# Mutating a minibinder against a Bacillaceae tRNA synthetase domain protein

The target is an aminoacyl-transfer RNA synthetases class-II family profile domain-containing protein from Bacillaceae.

Target sequence: MEAMKMKKMDYQNVKGTQDYLPNAEVVRRDIRRKLEDVFIGYGCKPLETPILNYTELMASKYGGGAEILEEMYTLSDRGERELALRYDLTIPFAKVVAMNPSLKMPFKRYEIGKVFRDGPIKTGRFRKLHRVNGF

Starting minibinder: MDLIFIKTDDGGIMVASELKQNPDDRKKAKKIRRRYGLYAVLSVSISEDEFDDAFDAVKNGDVSIDDIVDDFDEKIKEFFEFNDELLSEV

Structure prediction before any mutation:
């Protein structure tokens, strides 16, 4: 009886991604919980939206300008549907609102989630964090 | 931070964050709200990239976790005070 052996490969993360080992992830989870508690204190409800969306949605005139369309990850599934990874959390949420006319208004939600953009960050992400965290 | 969503008659959605938060845009938002009915929502979201930047700042010793939380709390408070007033007008 022969055991199956995996091929040798050069193990590495996709550029721009990172693993968080337990000690780092524990700290990240503590920050996340504390931020969520702030949102809850303002009456926000949790809501999760899908990472995968139809390209037509993510390319809609209400959800993006021409430059963001160049940074969108797109893919085709086995049914040859045109899909995209969300590049923000706003457009997927707008879809939830459109699909759920029975939501009681005003509706407050919070979401912390991954977004995906192909290419260099145009918005100066580090500078935005500096301004948000204040000081 | 985001966003007041307004559903239009044709089933589309206008994202109110494209309106500047000033007196003129408040008047415009009221007209839109009256015209299309109100599906006004407020959304607080943090992308994982923004969250990772906050974690790096803590790891580097630039800020404490409490500093991040307090700063965000004050900014959310200001955001909701401005937008809750807009949403409460009928």
């Amino acid at each position: 009886m022969e055991a199956m052996k995996m091929k040798k490969m050069d193990y590495q993360n996709v550029k721009g991604t990172q693993d968080y080992l337990p000690n780092a992830e524990v700290v990240r989870r503590d920050i996340r919980r504390k931020l969520e508690d702030v949102f809850i204190g303002y009456g926000c409800k949790p809501l999760e939206t899908p990472i995968l969306n139809y390209t037509e949605l993510m390319a809609s005139k209400y959800g993006g300008g021409a430059e963001i369309l160049e940074e969108m990850y797109t893919l085709s599934d086995r049914g040859e549907r045109e899909l995209a990874l969300r590049y923000d959390l706003t457009i997927p949420f707008a879809k939830v609102v459109a699909m759920n006319p029975s939501l009681k208004m005003p509706f407050k939600r919070y979401e912390i989630g991954k977004v995906f953009r192909d290419g260099p960050i145009k918005t100066g992400r580090f500078r935005k964090l500096h301004r948000v965290n204040g000081f | 931070m985001d966003l007041i969503f307004i559903k239009t008659d044709d089933g589309g959605i206008m994202v109110a964050s494209e309106l500047k938060q000033n007196p003129d845009d408040r008047k415009k938002a009221k007209k839109i709200r009256r015209r299309y009915g109100l599906y006004a929502v407020l959304s607080v979201s943090i992308s994982e990239d923004e969250f990772d930047d906050a974690f790096d700042a803590v790891k580097n010793g630039d800020v404490s976790i409490d500093d991040i939380v307090d700063d965000f709390d004050e900014k959310i408070k200001e955001f909701f005070e401005f937008n809750d007033e807009l949403l409460s007008e009928v």

All structures and binding changes here come from computer predictions, not lab measurements.

## Mutant 1

Problem: Is the binder predicted to bind better with Leu3Tyr, Leu38Val and Phe80Val?

Solution: No, about the same, so the starting design remains our reference. Binder position 3 loses the target's Thr90, and position 38 gives up a marginal contact. Val80, on the third helix, keeps the target's Tyr42 but no longer reaches Cys44. Contacts gained elsewhere may compensate.

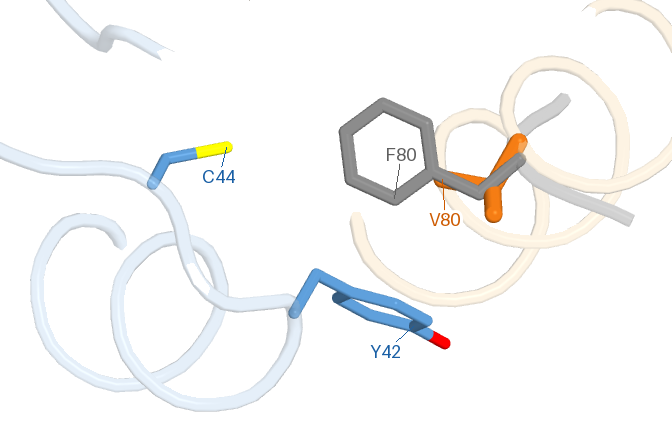
Phe80Val beside the target's Tyr42 and Cys44, with the old side chain gray, the new one orange and target residues blue. Throughout, dashed lines are the polar contacts of just the one model drawn; a bond that most other predictions lack is treated as absent in the text.

## Mutant 2

Problem: Are Phe5Gln, Met14Trp and Tyr39Leu predicted to strengthen or weaken binding?

Solution: Neither; predicted binding stays about level. The binder's Phe5 rests against the target's Thr90, Phe93 and Ala94, Met14 against Tyr62, and Tyr39 against Met105. No replacement keeps a steady contact, suggesting that these positions are secondary.

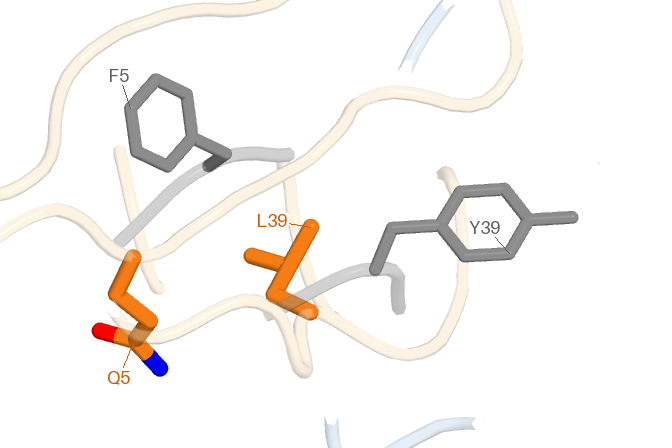
Phe5Gln and Tyr39Leu, with the old binder overlaid on the new pose and no target residue near enough to draw.

## Mutant 3

Problem: Imagine the reference with Ser45Tyr, Ile46Trp and Val69Trp. How would its predicted affinity compare?

Solution: It is far lower. In the reference, the binder's Ser45 touches the target's Leu89, Val69 touches Lys34, and Ile46 meets Phe39 while hydrogen bonding through its backbone to Glu111 and Gly113. The mutant has no reliable docked position. Three bulky rings may overcrowd the interface, though none can be singled out.

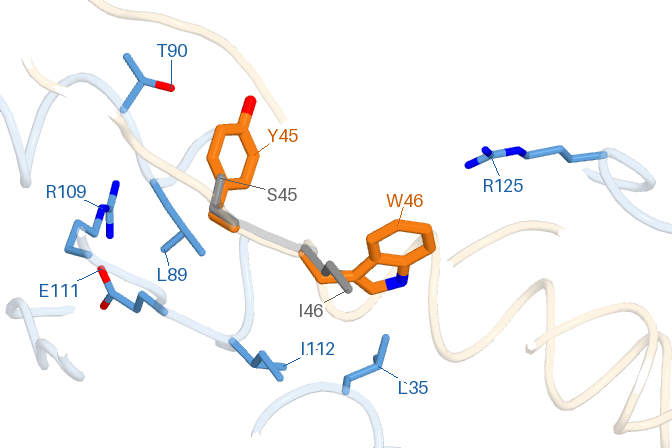
Ile46Trp and Ser45Tyr with target residues including Leu35, Leu89 and Ile112.

## Mutant 4

Problem: Could Tyr39Val, Val44Tyr and Glu48Gln give the binder a tighter hold?

Solution: No, the predicted hold is looser. The binder's Val39 still touches the target's Met105, and Tyr44 keeps the target's Phe39 and the backbone bonds to Arg109 and Glu111. Neutral Gln48 loses the salt bridge to the target's Arg28, while the binder's Asp73 loses some contact with Tyr42. The cause is unresolved, but one possibility is that Tyr44's hydroxyl suits its greasy surroundings poorly.

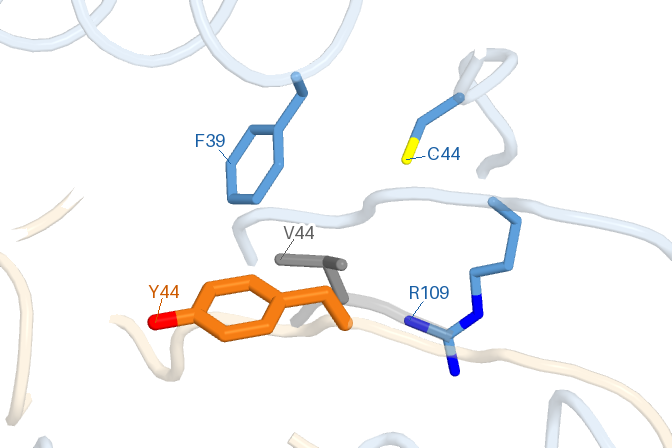
Val44Tyr with the target's Phe39, Cys44 and Arg109.

## Mutant 5

Problem: Would a mutant with Leu38Gln, Ser45Lys and Lys77Arg outcompete the reference?

Solution: Plausibly not; they are predicted to be evenly matched. Binder position 38 still grazes the target's Met105, 45 still meets Leu89, and 77 still meets Tyr42. Position 45 apparently has room for a long, flexible side chain, but lysine finds no new partner.

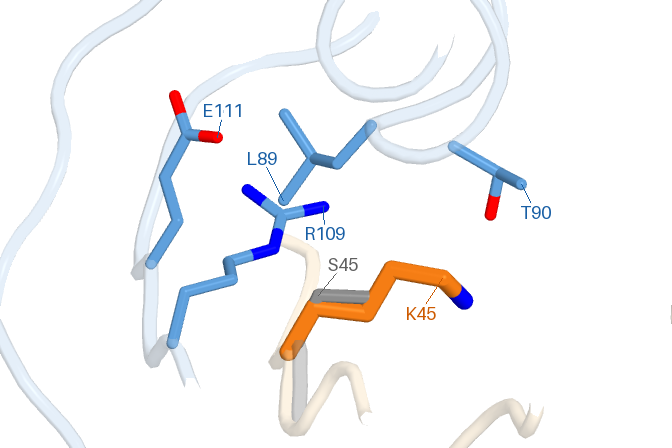
Ser45Lys among the target's Leu89, Thr90, Arg109 and Glu111.

## Mutant 6

Problem: Does the model expect better binding with Phe5Trp, Asp53Ala and Phe72Asp?

Solution: No, predicted binding is far worse. The mutant cannot be placed on the target with confidence. In the reference, the binder's Phe5 covers the target's Phe93 patch, Asp53 touches Arg125 and Leu129, and Phe72 lies against Leu35 and Val132. Burying aspartate's charge among hydrophobic residues is a likely cost, although it is not tested alone.

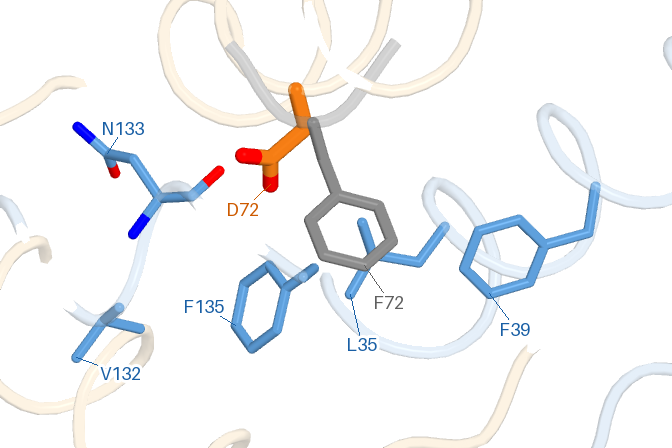
Phe72Asp with target residues including Leu35, Phe39 and Val132.

## Mutant 7

Problem: Is Ala40Ile predicted to strengthen or weaken binding?

Solution: Neither; the prediction hardly moves. On the binder's third strand, both alanine and isoleucine only brush the target's Met105, Pro106 and Phe107. The extra carbons seem to find no pocket to fill.

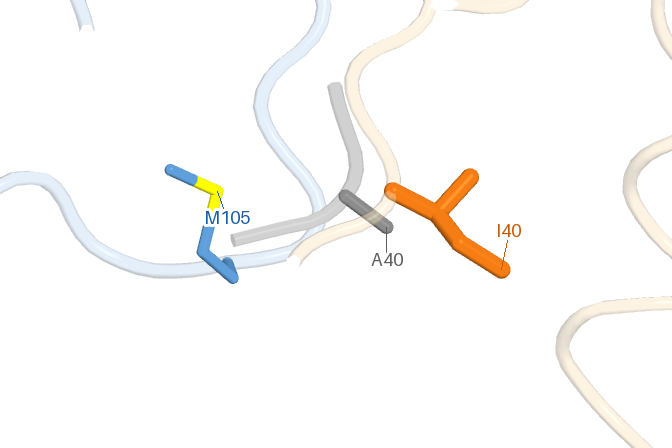
Ala40Ile next to the target's Met105.

## Mutant 8

Problem: Suppose the only change is Ser47Lys. How would the computed affinity compare?

Solution: It is roughly unchanged. The binder shifts on the target, but Lys47, on the third strand, touches the target's Val115 just as serine does. Its positive charge gains no salt bridge.

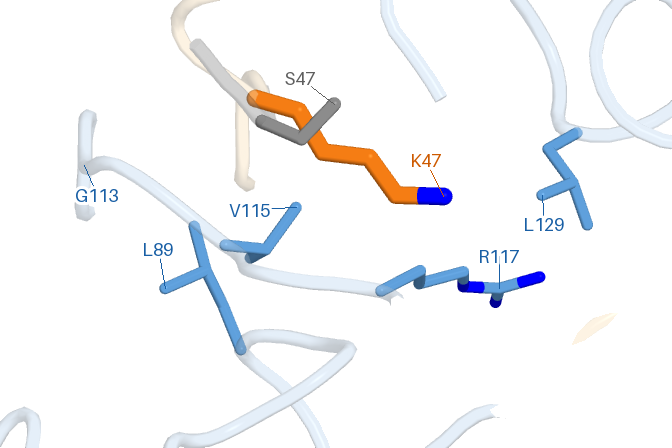
Ser47Lys with target residues including Val115 and Arg117.

## Mutant 9

Problem: Could Val15Ala, Ala54Tyr and Phe72Tyr tighten the binder's grip?

Solution: No, the modelled grip stays similar. Binder position 15 remains marginal, and Tyr54 makes fuller contact with the target's Leu129. The binder's Tyr72 keeps the target's Leu35 and trades Val132 for Phe39, so an uncharged ring still appears acceptable here.

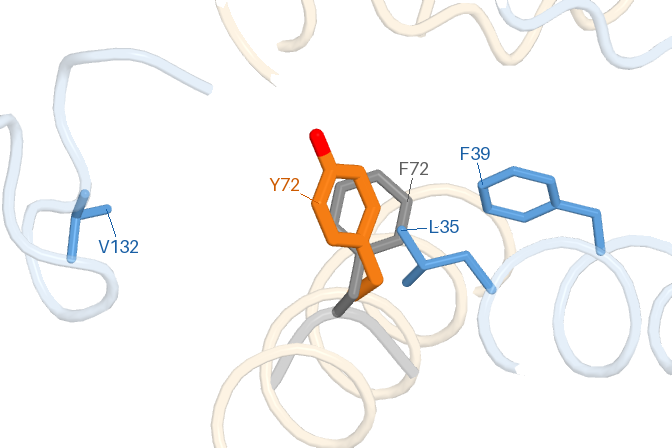
Phe72Tyr with the target's Leu35, Phe39 and Val132.

## Mutant 10

Problem: Would a mutant with Asp2Ser, Ile13Val and Glu48Asp beat the reference to the target?

Solution: Plausibly not; the prediction has them level. The binder's Ser2 loses the hydrogen bond to the target's Thr90, and Val13 keeps Ala98 but loses Ala94 and Val97. The binder's Asp48 retains the salt bridge to the target's Arg28 and adds one to Lys114. Gains and losses may cancel.

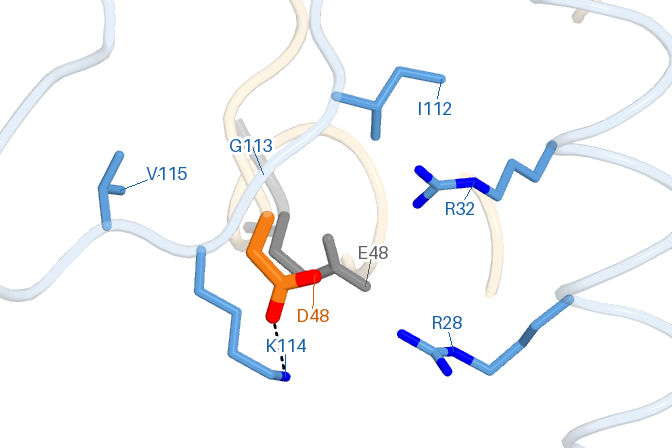
Glu48Asp with target residues including Arg28 and Lys114.

## Mutant 11

Problem: Is the binder expected to bind better with Val44Phe, Ser45Gln and Glu48Ser?

Solution: Yes, predicted binding improves, and this mutant becomes the reference. The binder's Phe44 keeps its backbone bonds and reaches the target's Cys44 as well as Phe39, while the binder's Phe80 loses Cys44. Gln45's amide adds hydrogen bonds to the target's Thr90 and Arg109.

The binder's Ser48 gives up the target's Arg28 but hydrogen bonds to the Val115 backbone, and neighboring Asp49 forms a salt bridge with the target's Arg117. The three mutations share the credit. Still, the lost Arg28 bridge alone now looks a poor explanation for mutant 4.

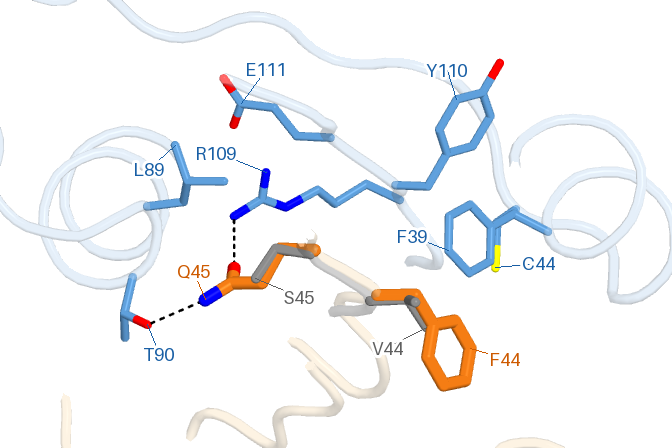
Val44Phe and Ser45Gln with target residues including Phe39, Cys44, Thr90 and Arg109.

## Mutant 12

Problem: Are Ile6Phe, Val41Ala and Phe72Met predicted to strengthen or weaken binding?

Solution: They are predicted to strengthen it, and all three carry forward. Binder position 6 has no steady contact before or after. Val41 only grazes the target's Phe107 in the reference, whereas Ala41 settles against Phe93 and Met105. The binder's Met72 keeps the target's Leu35 and exchanges Phe126 for Phe39 and Phe135. The whole binder shifts, perhaps because a smaller residue and a flexible one together allow a closer fit.

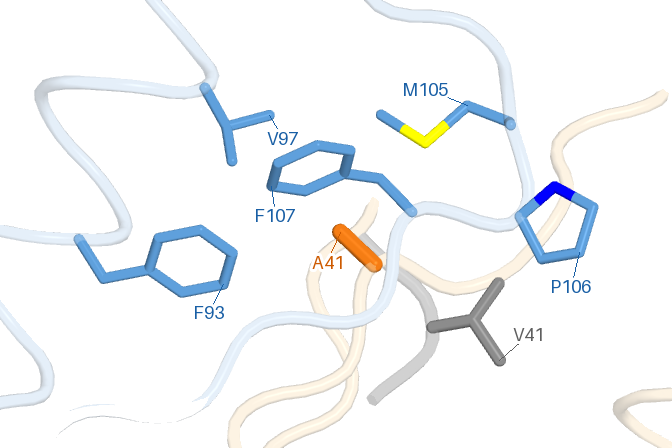
Val41Ala with target residues including Phe93, Met105 and Phe107.

## Mutant 13

Problem: Picture the reference with just Val58Leu. How would its predicted affinity compare?

Solution: It is comparable. Val58, on the binder's second helix, leans on the target's Ile31, while leucine only skims Ile31 and Val27. The binder's Ile68 picks up Ile31, which may even things out.

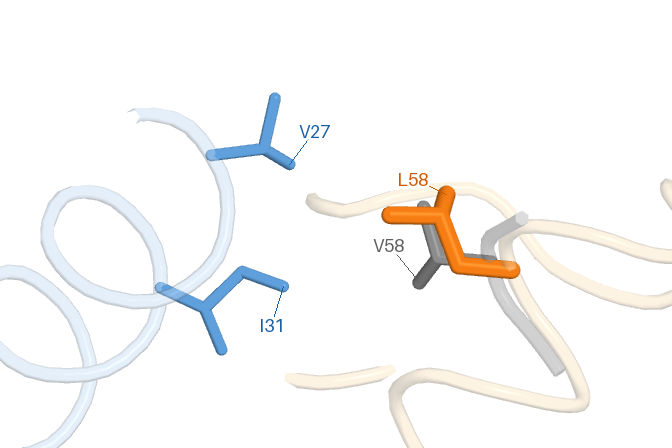
Val58Leu beside the target's Val27 and Ile31.

## Mutant 14

Problem: Could Tyr39Pro give the binder a tighter hold?

Solution: Yes, the predicted hold is tighter, making this the new reference. The binder's Tyr39 lies against the target's Met105, yet Pro39 hardly touches Met105 and Pro106. The binder's Ala40 takes up Met105, and Ala41 moves from Met105 to Phe107. Direct contact does not explain the gain; proline may instead shape the loop leading into the third strand.

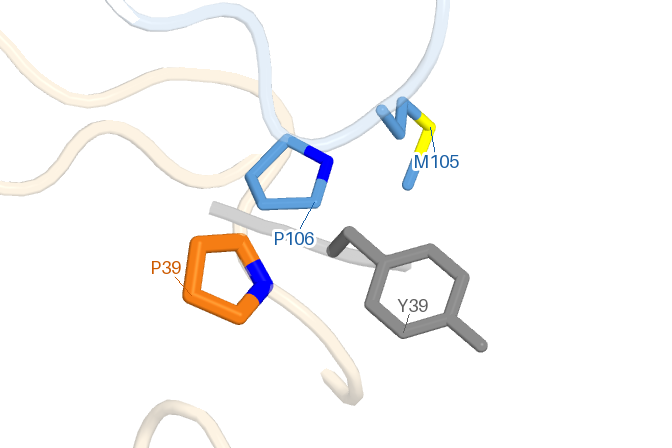
Tyr39Pro near the target's Met105 and Pro106.

## Mutant 15

Problem: Would the Ile13Val mutant outcompete the reference?

Solution: Plausibly not; they look evenly matched in the prediction. On the binder's second strand, valine covers the target's Ala94, Val97 and Ala98 just as isoleucine does, and the binder's Lys7 gains contact with Val97. Either branched side chain seems adequate.

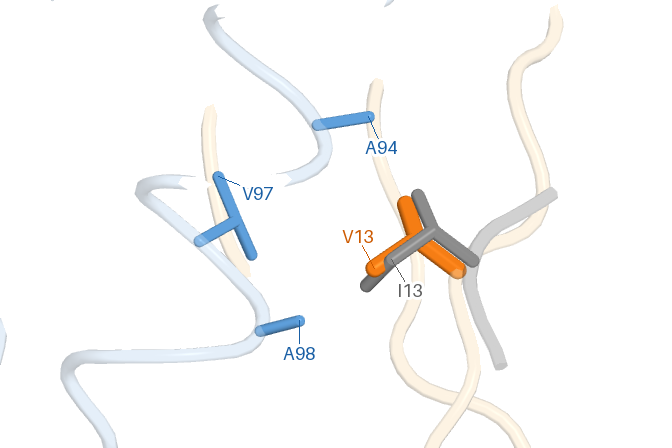
Ile13Val against the target's Ala94, Val97 and Ala98.

## Mutant 16

Problem: Is binding predicted to improve with Val15Leu?

Solution: No, it is predicted to worsen. Both side chains touch the target's Thr90, but the binder's Ile13 loses Ala94, and the target's Met105 passes from the binder's Ala40 to Ala41. The longer leucine may nudge the binder's strands out of their best seating.

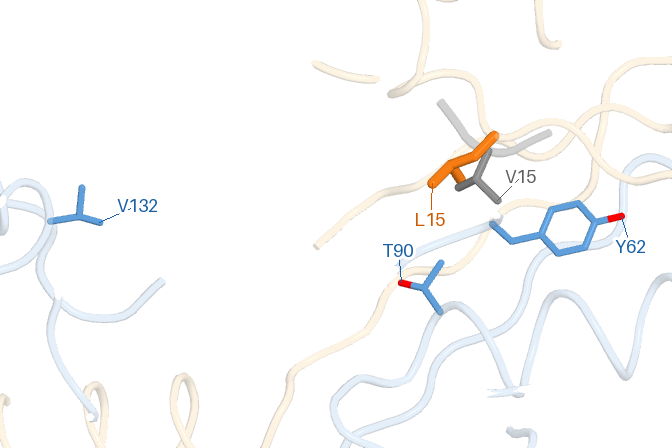
Val15Leu with the target's Tyr62, Thr90 and Val132.

## Mutant 17

Problem: Are Thr8Ile, Ile13Val and Ile76Val predicted to strengthen or weaken binding?

Solution: They are predicted to weaken it. Binder position 8 stays off the target, Val13 loses the target's Ala94, and Val76 keeps Phe39 and Tyr42. On the binder's first strand, Leu3 and Phe5 lose contacts while Phe6 gains some. Ile13Val alone is neutral, so suspicion falls on the other mutations or the combination.

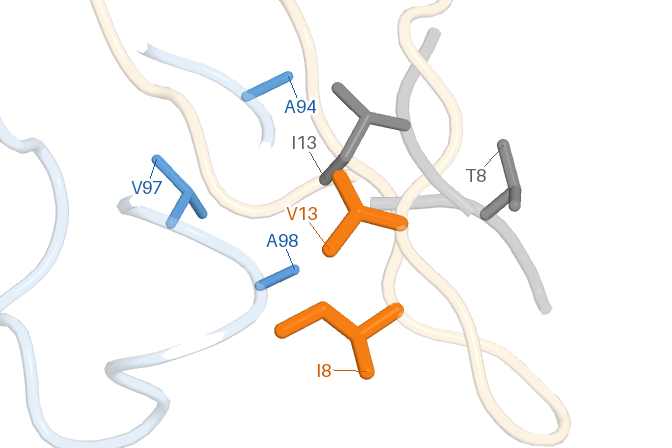
Ile13Val and Thr8Ile with the target's Ala94, Val97 and Ala98.

## Mutant 18

Problem: Imagine the reference with Lys7Glu, Val15Trp and Asp56Ser. How would its modelled affinity compare?

Solution: It is lower. Binder position 7 loses its faint contacts, and 56 has no steady ones either way. Trp15 extends beyond the target's Thr90 to Lys61, Ile91 and Ala94, but the binder's Leu3 and Phe5 lose Thr90 as the first strand's contacts rearrange. This fits mutant 16's hint that bulk at 15 is disruptive, though the other mutations may contribute.

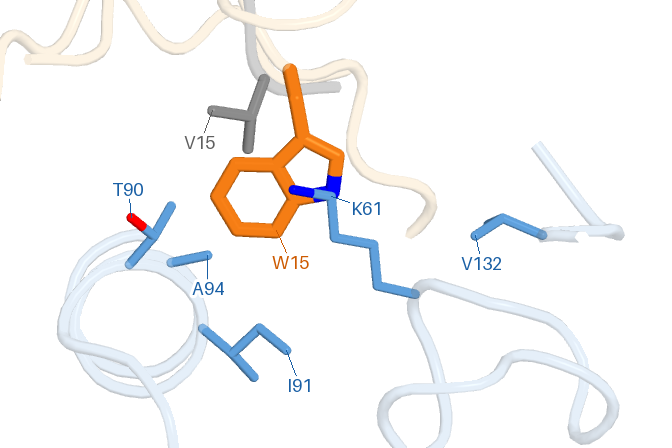
Val15Trp with target residues including Lys61, Thr90, Ile91 and Ala94.

## What this target wants

The best design is mutant 14, which carries Ile6Phe, Tyr39Pro, Val41Ala, Val44Phe, Ser45Gln, Glu48Ser and Phe72Met. It is predicted to bind far better than the start, with a confidently modelled interface.

Final sequence: MDLIFFKTDDGGIMVASELKQNPDDRKKAKKIRRRYGLPAALSFQISSDEFDDAFDAVKNGDVSIDDIVDDMDEKIKEFFEFNDELLSEV

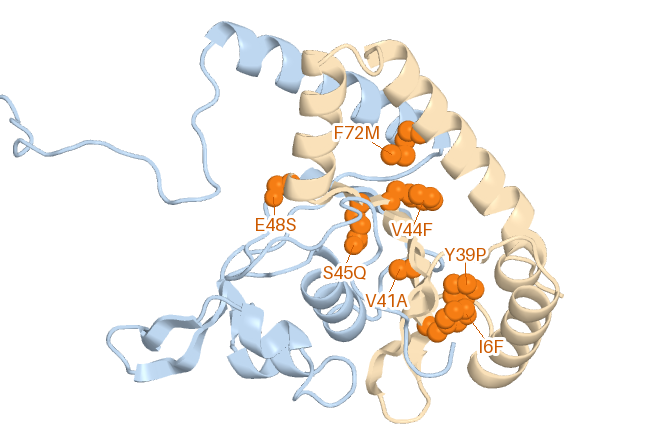
The final complex, with the target pale blue, the binder pale orange and side chains that differ from the start as orange spheres.

The predictions favor a binder strand, residues 40 to 46 continuing to Ser48, that pairs backbone to backbone with the target's Phe107, Arg109, Glu111 and Gly113. Proline at binder position 39 helps on its own. Favored in combination are a small residue at 41, phenylalanine at 44, and hydrogen-bonding glutamine and serine at 45 and 48.

They also favor hydrophobic cover for the target's helices. The binder's Phe51, Phe55, Met72 and Ile76 line the stretch from the target's Ala24 to Tyr42, while the binder's Phe5, Ile13 and Val15 cover the patch from Thr90 to Ala98. The binder's acidic Asp49 and Asp52 meet the target's Arg117 and Arg28.

The predictions argue against enlarging binder position 15. Less certainly, because these come in groups, they discourage a charge at 72, tyrosine at 44, and bulky rings at 45, 46 and 69 together.